# Minibinder mutations against dihydrofolate reductase

The target is dihydrofolate reductase from the Terrabacteria group.

Target sequence: MISMIWAMDESNLIGKDNKMPWHIKEDLIYYKNTTKNHNVLMGYNNYLSMCEYYKERPFPYFHTYVLTHNEINDSRVSRINKLEDALKIDDLFIVGGATVYKQFFPFADKLYISYIKGVHEGDTYIDFLNLNEFELESLKETELVKYTIYRRKK

Starting binder sequence: GLEGMSPEELEAEADRRLKELFERRPEYVKAYSVLRNSDPAVEGVTEEEKEEGRRFLEFLDRVVDAESAEEVLRLIAEF

Predicted complex (target, then binder):
């Protein structure tokens, strides 16, 4: 099963100057609890950012895959250089960035989308989202966030 | 003071103080973005800012794992 998880505002914004334009504790806790003990896949730039901040510490996932042609010398991760090889991984969460989300969207079985209340200024948007092939599986709304889970129709 | 607060009031106070902490430095929002796995770039960030961001990221990891509002408030006070 391929899952994707991200947060965006009401205008589908996910970033400004390569950082989120919001900081919400409940959404961070939700993300961490949702992705812990699962396999994850991220892009190379996301991996580099993880390395800068985690240094030698383990990443907070069951196993981490990095979609890249670049060589990686890091025992914490496995490199994937073809998208097709990632599709064989069971129980996989796609955790970003924007380009990786777009590549995996046609194959996603589940979407975990946190809708951050409001509209913000930024430069990076989800521009591929089409929910016609999905049905809403779960919805929970707080004052700050609307948490949705969509499942692809069979 | 925190004396006499209900559990709900303690949770709200922890949330207020945590929000204030996020707003003290731009690098704290950056550390949040890395922990949320949403932001790959570190452009325009000094090594000192990155080190402070790492310190905040380690604090956030503890906050996420905390089992009570009292523990969160204690972590904030120690930070």
């Amino acid at each position: 099963m391929i899952s994707m998880i991200w947060a965006m505002d009401e205008s589908n914004l996910i970033g400004k100057d390569n950082k989120m334009p919001w900081h919400i504790k409940e959404d961070l806790i939700y993300y961490k609890n949702t992705t812990k003990n699962h396999n994850v896949l991220m892009g190379y730039n996301n991996y580099l950012s993880m390395c800068e901040y985690y240094k030698e510490r383990p990443f907070p996932y069951f196993h981490t895959y990095v979609l890249t042609h670049n060589e990686i010398n890091d025992s914490r991760v496995s490199r994937i250089n073809k998208l097709e090889d990632a599709l064989k991984i069971d129980d996989l969460f796609i955790v970003g960035g924007a380009t990786v989300y777009k590549q995996f969207f046609p194959f996603a079985d589940k979407l975990y989308i946190s809708y951050i209340k409001g509209v913000h200024e930024g430069d990076t948007y989800i521009d591929f989202l089409n929910l016609n092939e999905f049905e809403l599986e779960s919805l929970k709304e707080t004052e700050l966030v609307k948490y949705t889970i969509y499942r692809r129709k069979k | 003071g925190l004396e006499g607060m209900s559990p709900e009031e303690l949770e709200a106070e922890a949330d207020r103080r945590l929000k204030e902490l996020f707003e003290r430095r731009p690098e704290y929002v950056k550390a949040y973005s890395v922990l949320r796995n949403s932001d790959p770039a570190v452009e325009g960030v000094t090594e000192e800012e990155k080190e402070e961001g790492r310190r905040f990221l380690e604090f956030l990891d503890r906050v996420v794992d905390a089992e009570s509002a009292e523990e969160v408030l204690r972590l904030i006070a120690e930070f």

All structures and binding outcomes here are computed predictions, untested by experiment.

## R36L and P40D

Binder R36, in helix 2, touches target M20, L28 and Y31 and forms a salt bridge with D27. Binder loop residue P40 meets target N45, N46 and S49. What do R36L and P40D do together?

Prediction: The modelled interface deteriorates. The binder shifts, L36 retains only target M20, and D40 lies near target D17. Lost packing and charge repulsion may both contribute.

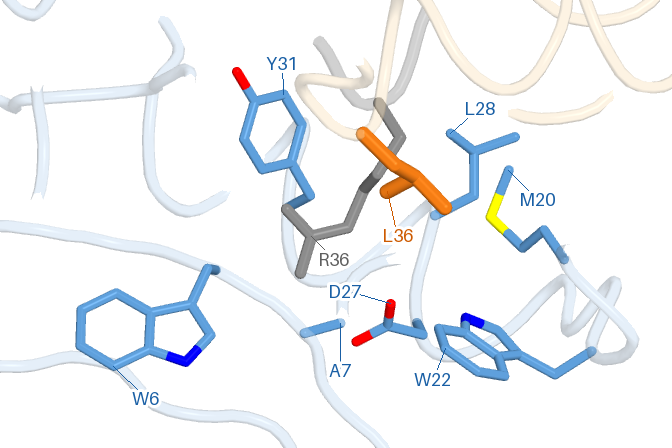
R36L near target M20, D27, L28 and Y31, with the old side chain gray, the new one orange and target residues blue. These views use one predicted model apiece and draw its polar contacts as dashes; a bond that most other predictions lack is treated as absent in the text.

## R36Y and S38D

Binder loop residue S38 rests against target M20, which R36 also touches. How does R36Y with S38D fare?

Prediction: The pair is predicted to weaken binding. Y36 reaches target D27 and Y31, while D38 only grazes I14 and N46. Both positions give up the hydrophobic M20, a plausible cost.

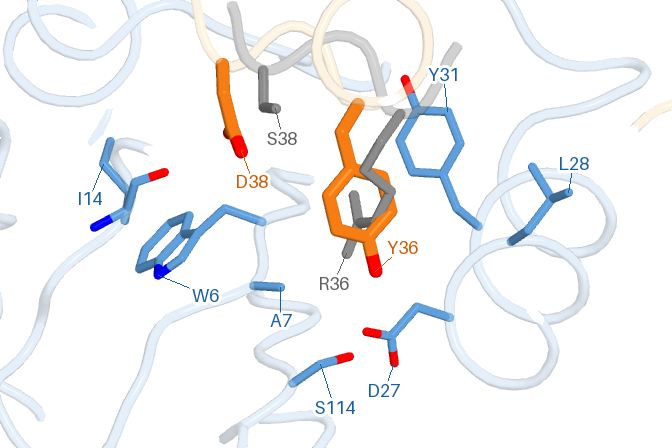
R36Y and S38D near target I14, D27, L28 and Y31.

## V29S

Binder V29, in helix 2, lies against target H23. What follows from V29S?

Prediction: This mutation is predicted to improve binding and enters the parent sequence. S29 touches target K19 and hydrogen-bonds to H23. A hydroxyl probably suits these polar neighbors better than valine's methyl groups.

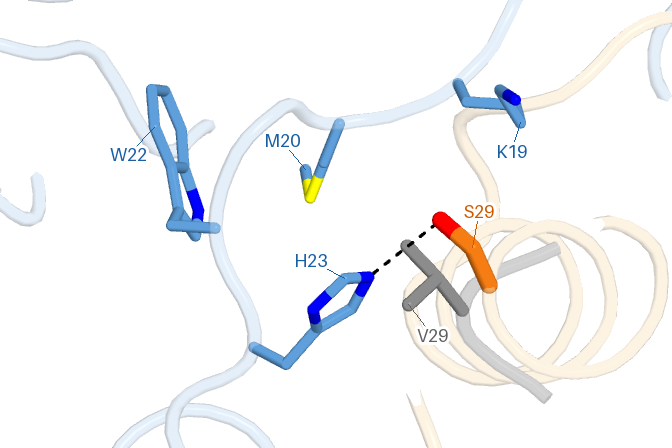
V29S beside target K19 and H23.

## E27M and R36I

Binder E27, in helix 2, brushes target Y53, while R36 spans target M20, D27, L28 and Y31. What happens with E27M and R36I?

Prediction: This variant comes out behind in the prediction. M27 remains peripheral, and I36 keeps the hydrophobic partners but loses target D27. Branched isoleucine may fit less well, though the two mutations cannot be separated.

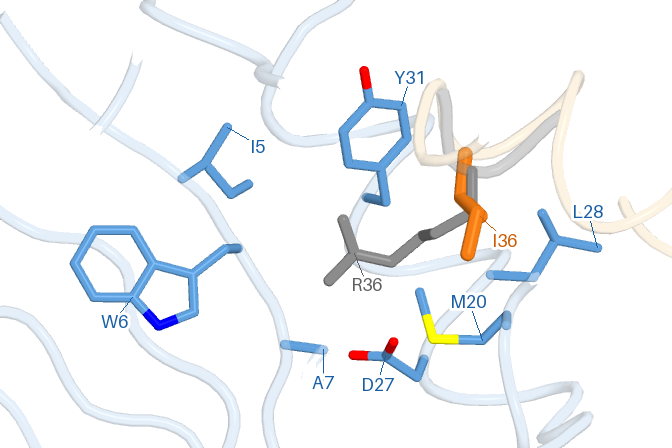
R36I among target M20, D27, L28 and Y31.

## K30P

Binder K30, in helix 2, contacts target K19. How does K30P affect the complex?

Prediction: It is predicted to impair binding. The binder moves, P30 meets target Y53, and binder S29 and Y32 lose their hydrogen bonds to target H23 and I24. Proline may distort the helix.

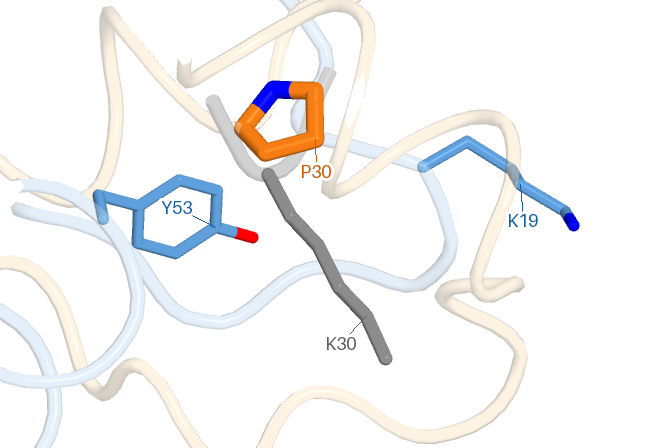
K30P with target K19 and Y53.

## N37I and E58D

Binder loop residue N37 touches target Y31 and V95, with hydrogen bonds to N46 and the V95 backbone. Binder E58, in helix 3, grazes target R57. What do N37I and E58D bring?

Prediction: The combination is predicted to be deleterious. I37 makes only faint contact, and D58 has no consistent partner. The lost hydrogen bonds are a likely cause.

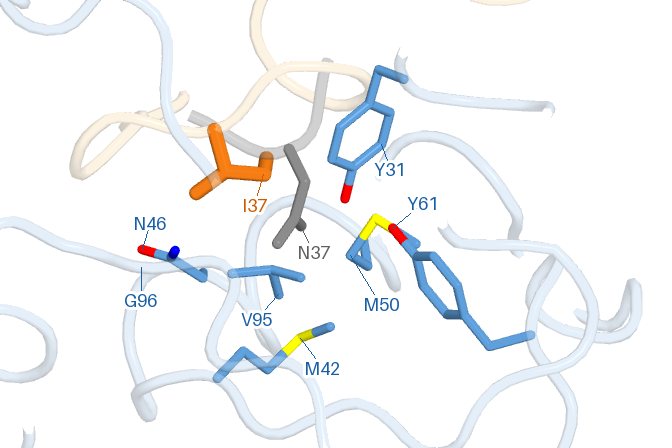
N37I near target Y31, N46 and V95.

## Y32K

Binder Y32, in helix 2, nestles among target M20, W22, H23, I24 and L28 and hydrogen-bonds to the I24 backbone. What is the effect of Y32K?

Prediction: The modelled interface deteriorates sharply. K32 touches only target L28. A flexible, charged chain apparently cannot replace the broad ring and its hydroxyl.

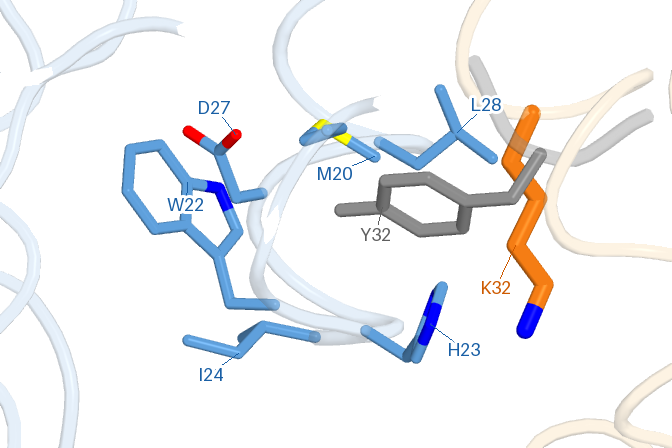
Y32K near target M20, W22, H23, I24 and L28.

## D39E and A41I

In the binder loop, D39 skims target N18, N45 and N46, and A41 has no regular contact. How do D39E and A41I compare with the parent?

Prediction: They are predicted to be neutral and are not kept. E39 meets target N18, and the I41 backbone hydrogen-bonds to target S49. These additions seem to matter little.

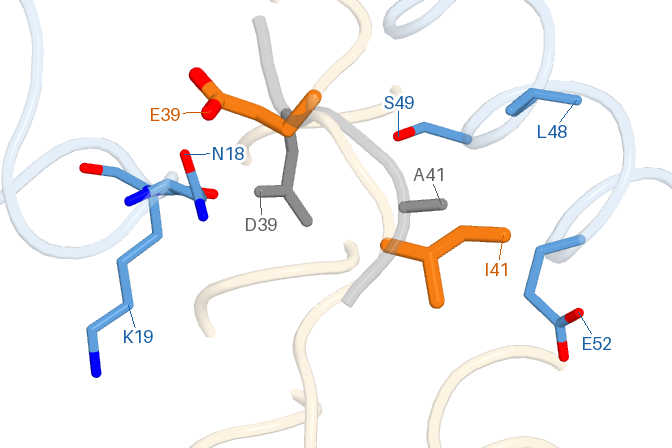
D39E and A41I near target N18, K19 and S49.

## L60P

Binder L60, in helix 3, leans on target L28. What does L60P do?

Prediction: It is predicted to weaken binding severely. No reliable binding arrangement emerges. Proline lacks the backbone hydrogen that a helix needs, so the fold may suffer.

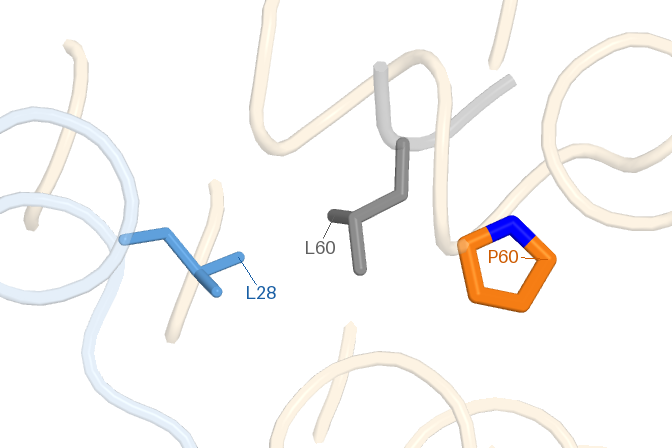
L60P, overlaid on the parent's pose, beside target L28.

## R36M and D39A

Binder R36 pairs with target D27 amid M20, L28 and Y31, while binder D39 sits loosely by target N18, N45 and N46. How do R36M and D39A fare?

Prediction: The pair comes out ahead in the prediction and joins the parent sequence. M36 keeps arginine's partners without the salt bridge, and A39 settles against target N45 and N46. Flexible, unbranched methionine may suit this largely hydrophobic pocket, but either mutation could supply the gain.

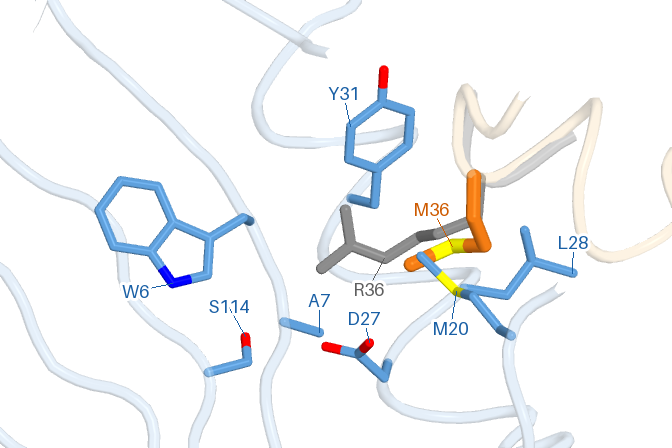
R36M among target M20, D27, L28 and Y31.

## K30F

Binder K30 still adjoins target K19. What about K30F?

Prediction: This variant falls far behind in the prediction. It has no dependable pose, so contacts cannot explain the result.

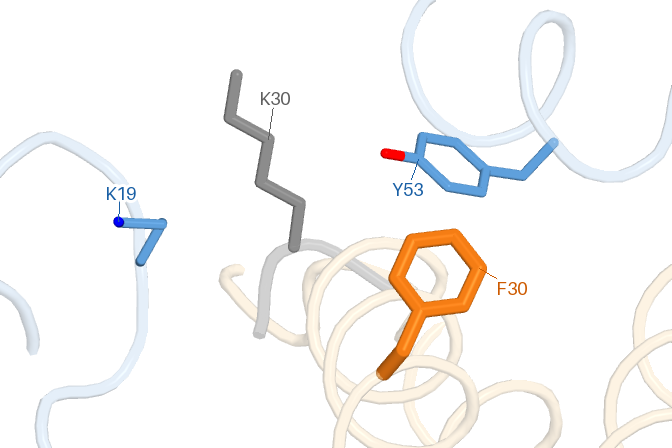
K30F, overlaid on the parent's pose, with target K19 and Y53.

## N37P and P40S

Binder N37 now touches target M42 and V95 and retains its hydrogen bonds. Binder P40 skirts target N18, K19 and S49. What follows from N37P and P40S?

Prediction: They are predicted to be strongly deleterious. P37 contacts target Y31 and V95 without hydrogen bonding, and S40 stays marginal. The missing bonds or an altered loop shape may be responsible.

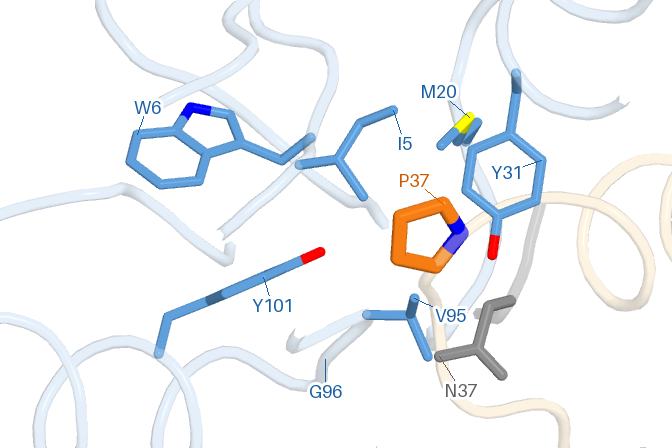
N37P near target Y31 and V95.

## N37W and A39L

Binder N37 links target N46 and V95, and binder A39 sits against target N45 and N46. What do N37W and A39L do?

Prediction: The variant is predicted to impair binding greatly. W37 reaches target Y31, M42, M50, Y61 and V95, hydrogen-bonding to N46 and Y61 but no longer to V95. L39 moves to target N18, K19 and M20. These extensive contacts do not explain the decline, though the added bulk may strain the loop.

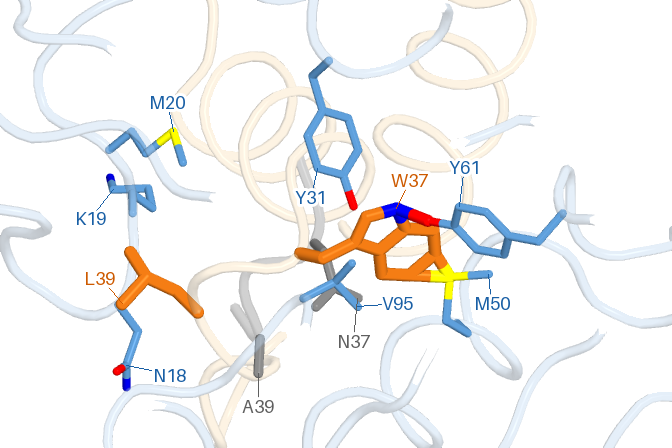
N37W and A39L near target N18, M20, Y31, M50, Y61 and V95.

## L57M

Binder L57, in helix 3, lies against target Y53 and Y54. How does L57M compare?

Prediction: The modelled interface is about as good, and the parent stays. M57 touches the same rings, which seem to accept either hydrophobic chain.

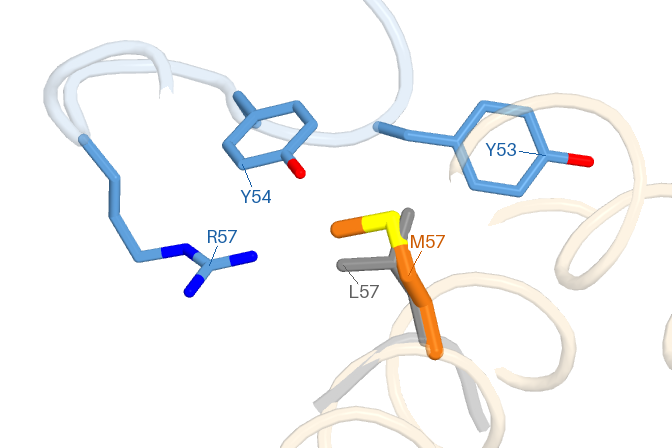
L57M beside target Y53 and Y54.

## K50Q and V64T

In binder helix 3, K50 forms a salt bridge with target E52, and V64 contacts target L28, I29 and K32. What is the effect of K50Q and V64T?

Prediction: The pair is predicted to be neutral and is not carried forward. Q50 still touches target E52, while T64 keeps L28 and I29 and hydrogen-bonds to K32. The salt bridge may be dispensable, or its loss may be offset.

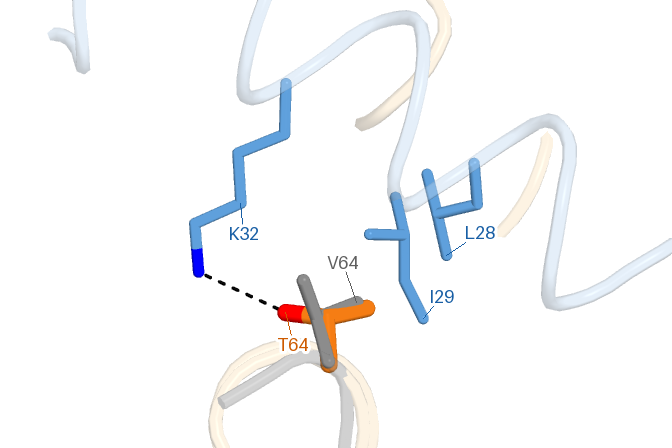
V64T near target L28, I29 and K32.

## Y32V

Binder Y32 contacts target M20, W22, H23 and L28 and hydrogen-bonds to the I24 backbone. What happens with Y32V?

Prediction: This mutation is predicted to weaken binding substantially. V32 only brushes target M20 and H23. Together with Y32K, this suggests that the site needs tyrosine's shape, its hydroxyl or both.

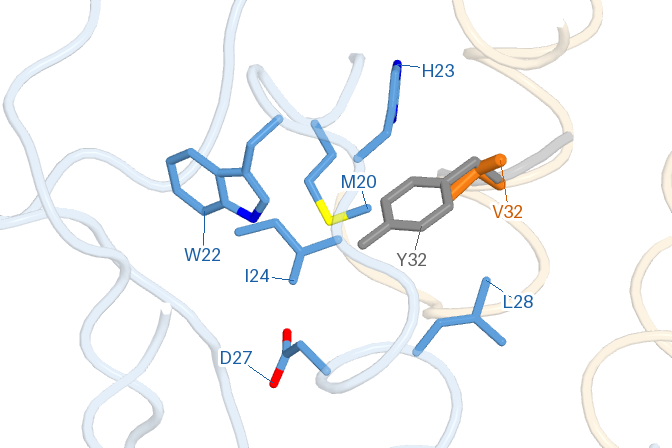
Y32V near target M20, W22, H23, I24 and L28.

## S38Y and P40V

Binder S38 now hydrogen-bonds to the backbone of target N18, and binder P40 lightly touches target N18, K19 and S49. How do S38Y and P40V fare?

Prediction: The modelled interface improves, and both mutations are kept. Y38 spreads across target I14, G15, N18, K19 and M20, while the V40 backbone hydrogen-bonds to target S49. The ring probably adds packing, and valine offers a backbone NH that proline lacks, but neither is tested alone.

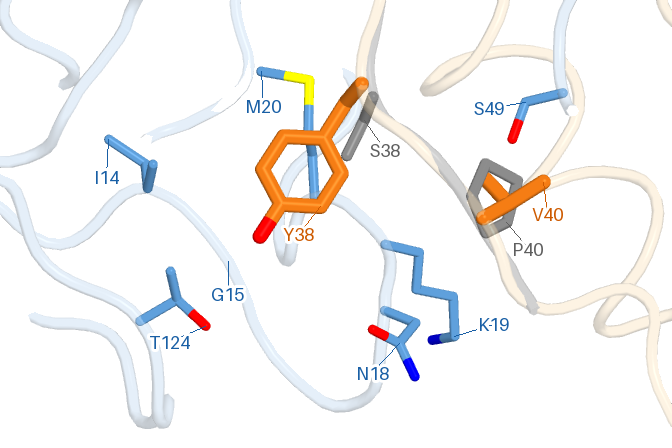
S38Y and P40V near target I14, G15, N18, K19, M20 and S49.

## The final design

The best design carries V29S, R36M, S38Y, D39A and P40V. Its interface is confidently modelled, and it is predicted to bind far better than the starting binder.

Final binder sequence: GLEGMSPEELEAEADRRLKELFERRPEYSKAYSVLMNYAVAVEGVTEEEKEEGRRFLEFLDRVVDAESAEEVLRLIAEF

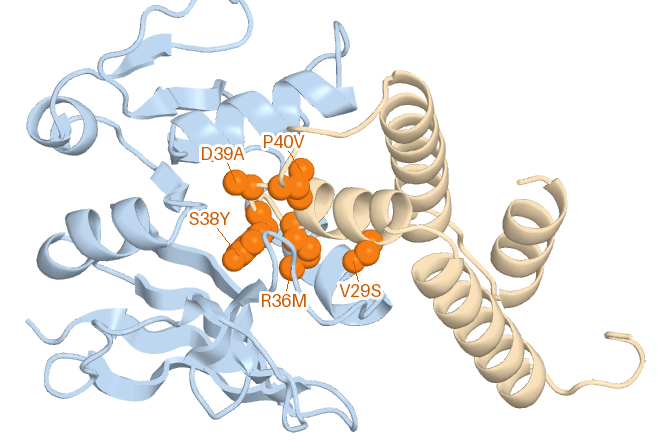
The final complex, with the target pale blue, the binder pale orange and side chains that differ from the start as orange spheres.

## What this target wants

The predictions favor an interface carried by binder helix 2 and the following loop. Tyrosine at 32 covers target M20, W22, H23 and L28, asparagine at 37 hydrogen-bonds near target N46 and V95, and serine at 29 complements target H23. Paired mutations support methionine at 36 with a small alanine at 39, and tyrosine at 38 with valine at 40.

In binder helix 3, the predictions accept leucine or methionine at 57 against target Y53 and Y54, and tolerate glutamine at 50 together with threonine at 64.

They disfavor proline at binder positions 30 and 60, phenylalanine at 30, and lysine or valine at 32. On the evidence of paired mutations, they also argue against replacing N37, putting leucine, isoleucine or tyrosine at 36, or placing aspartate at 38 or 40.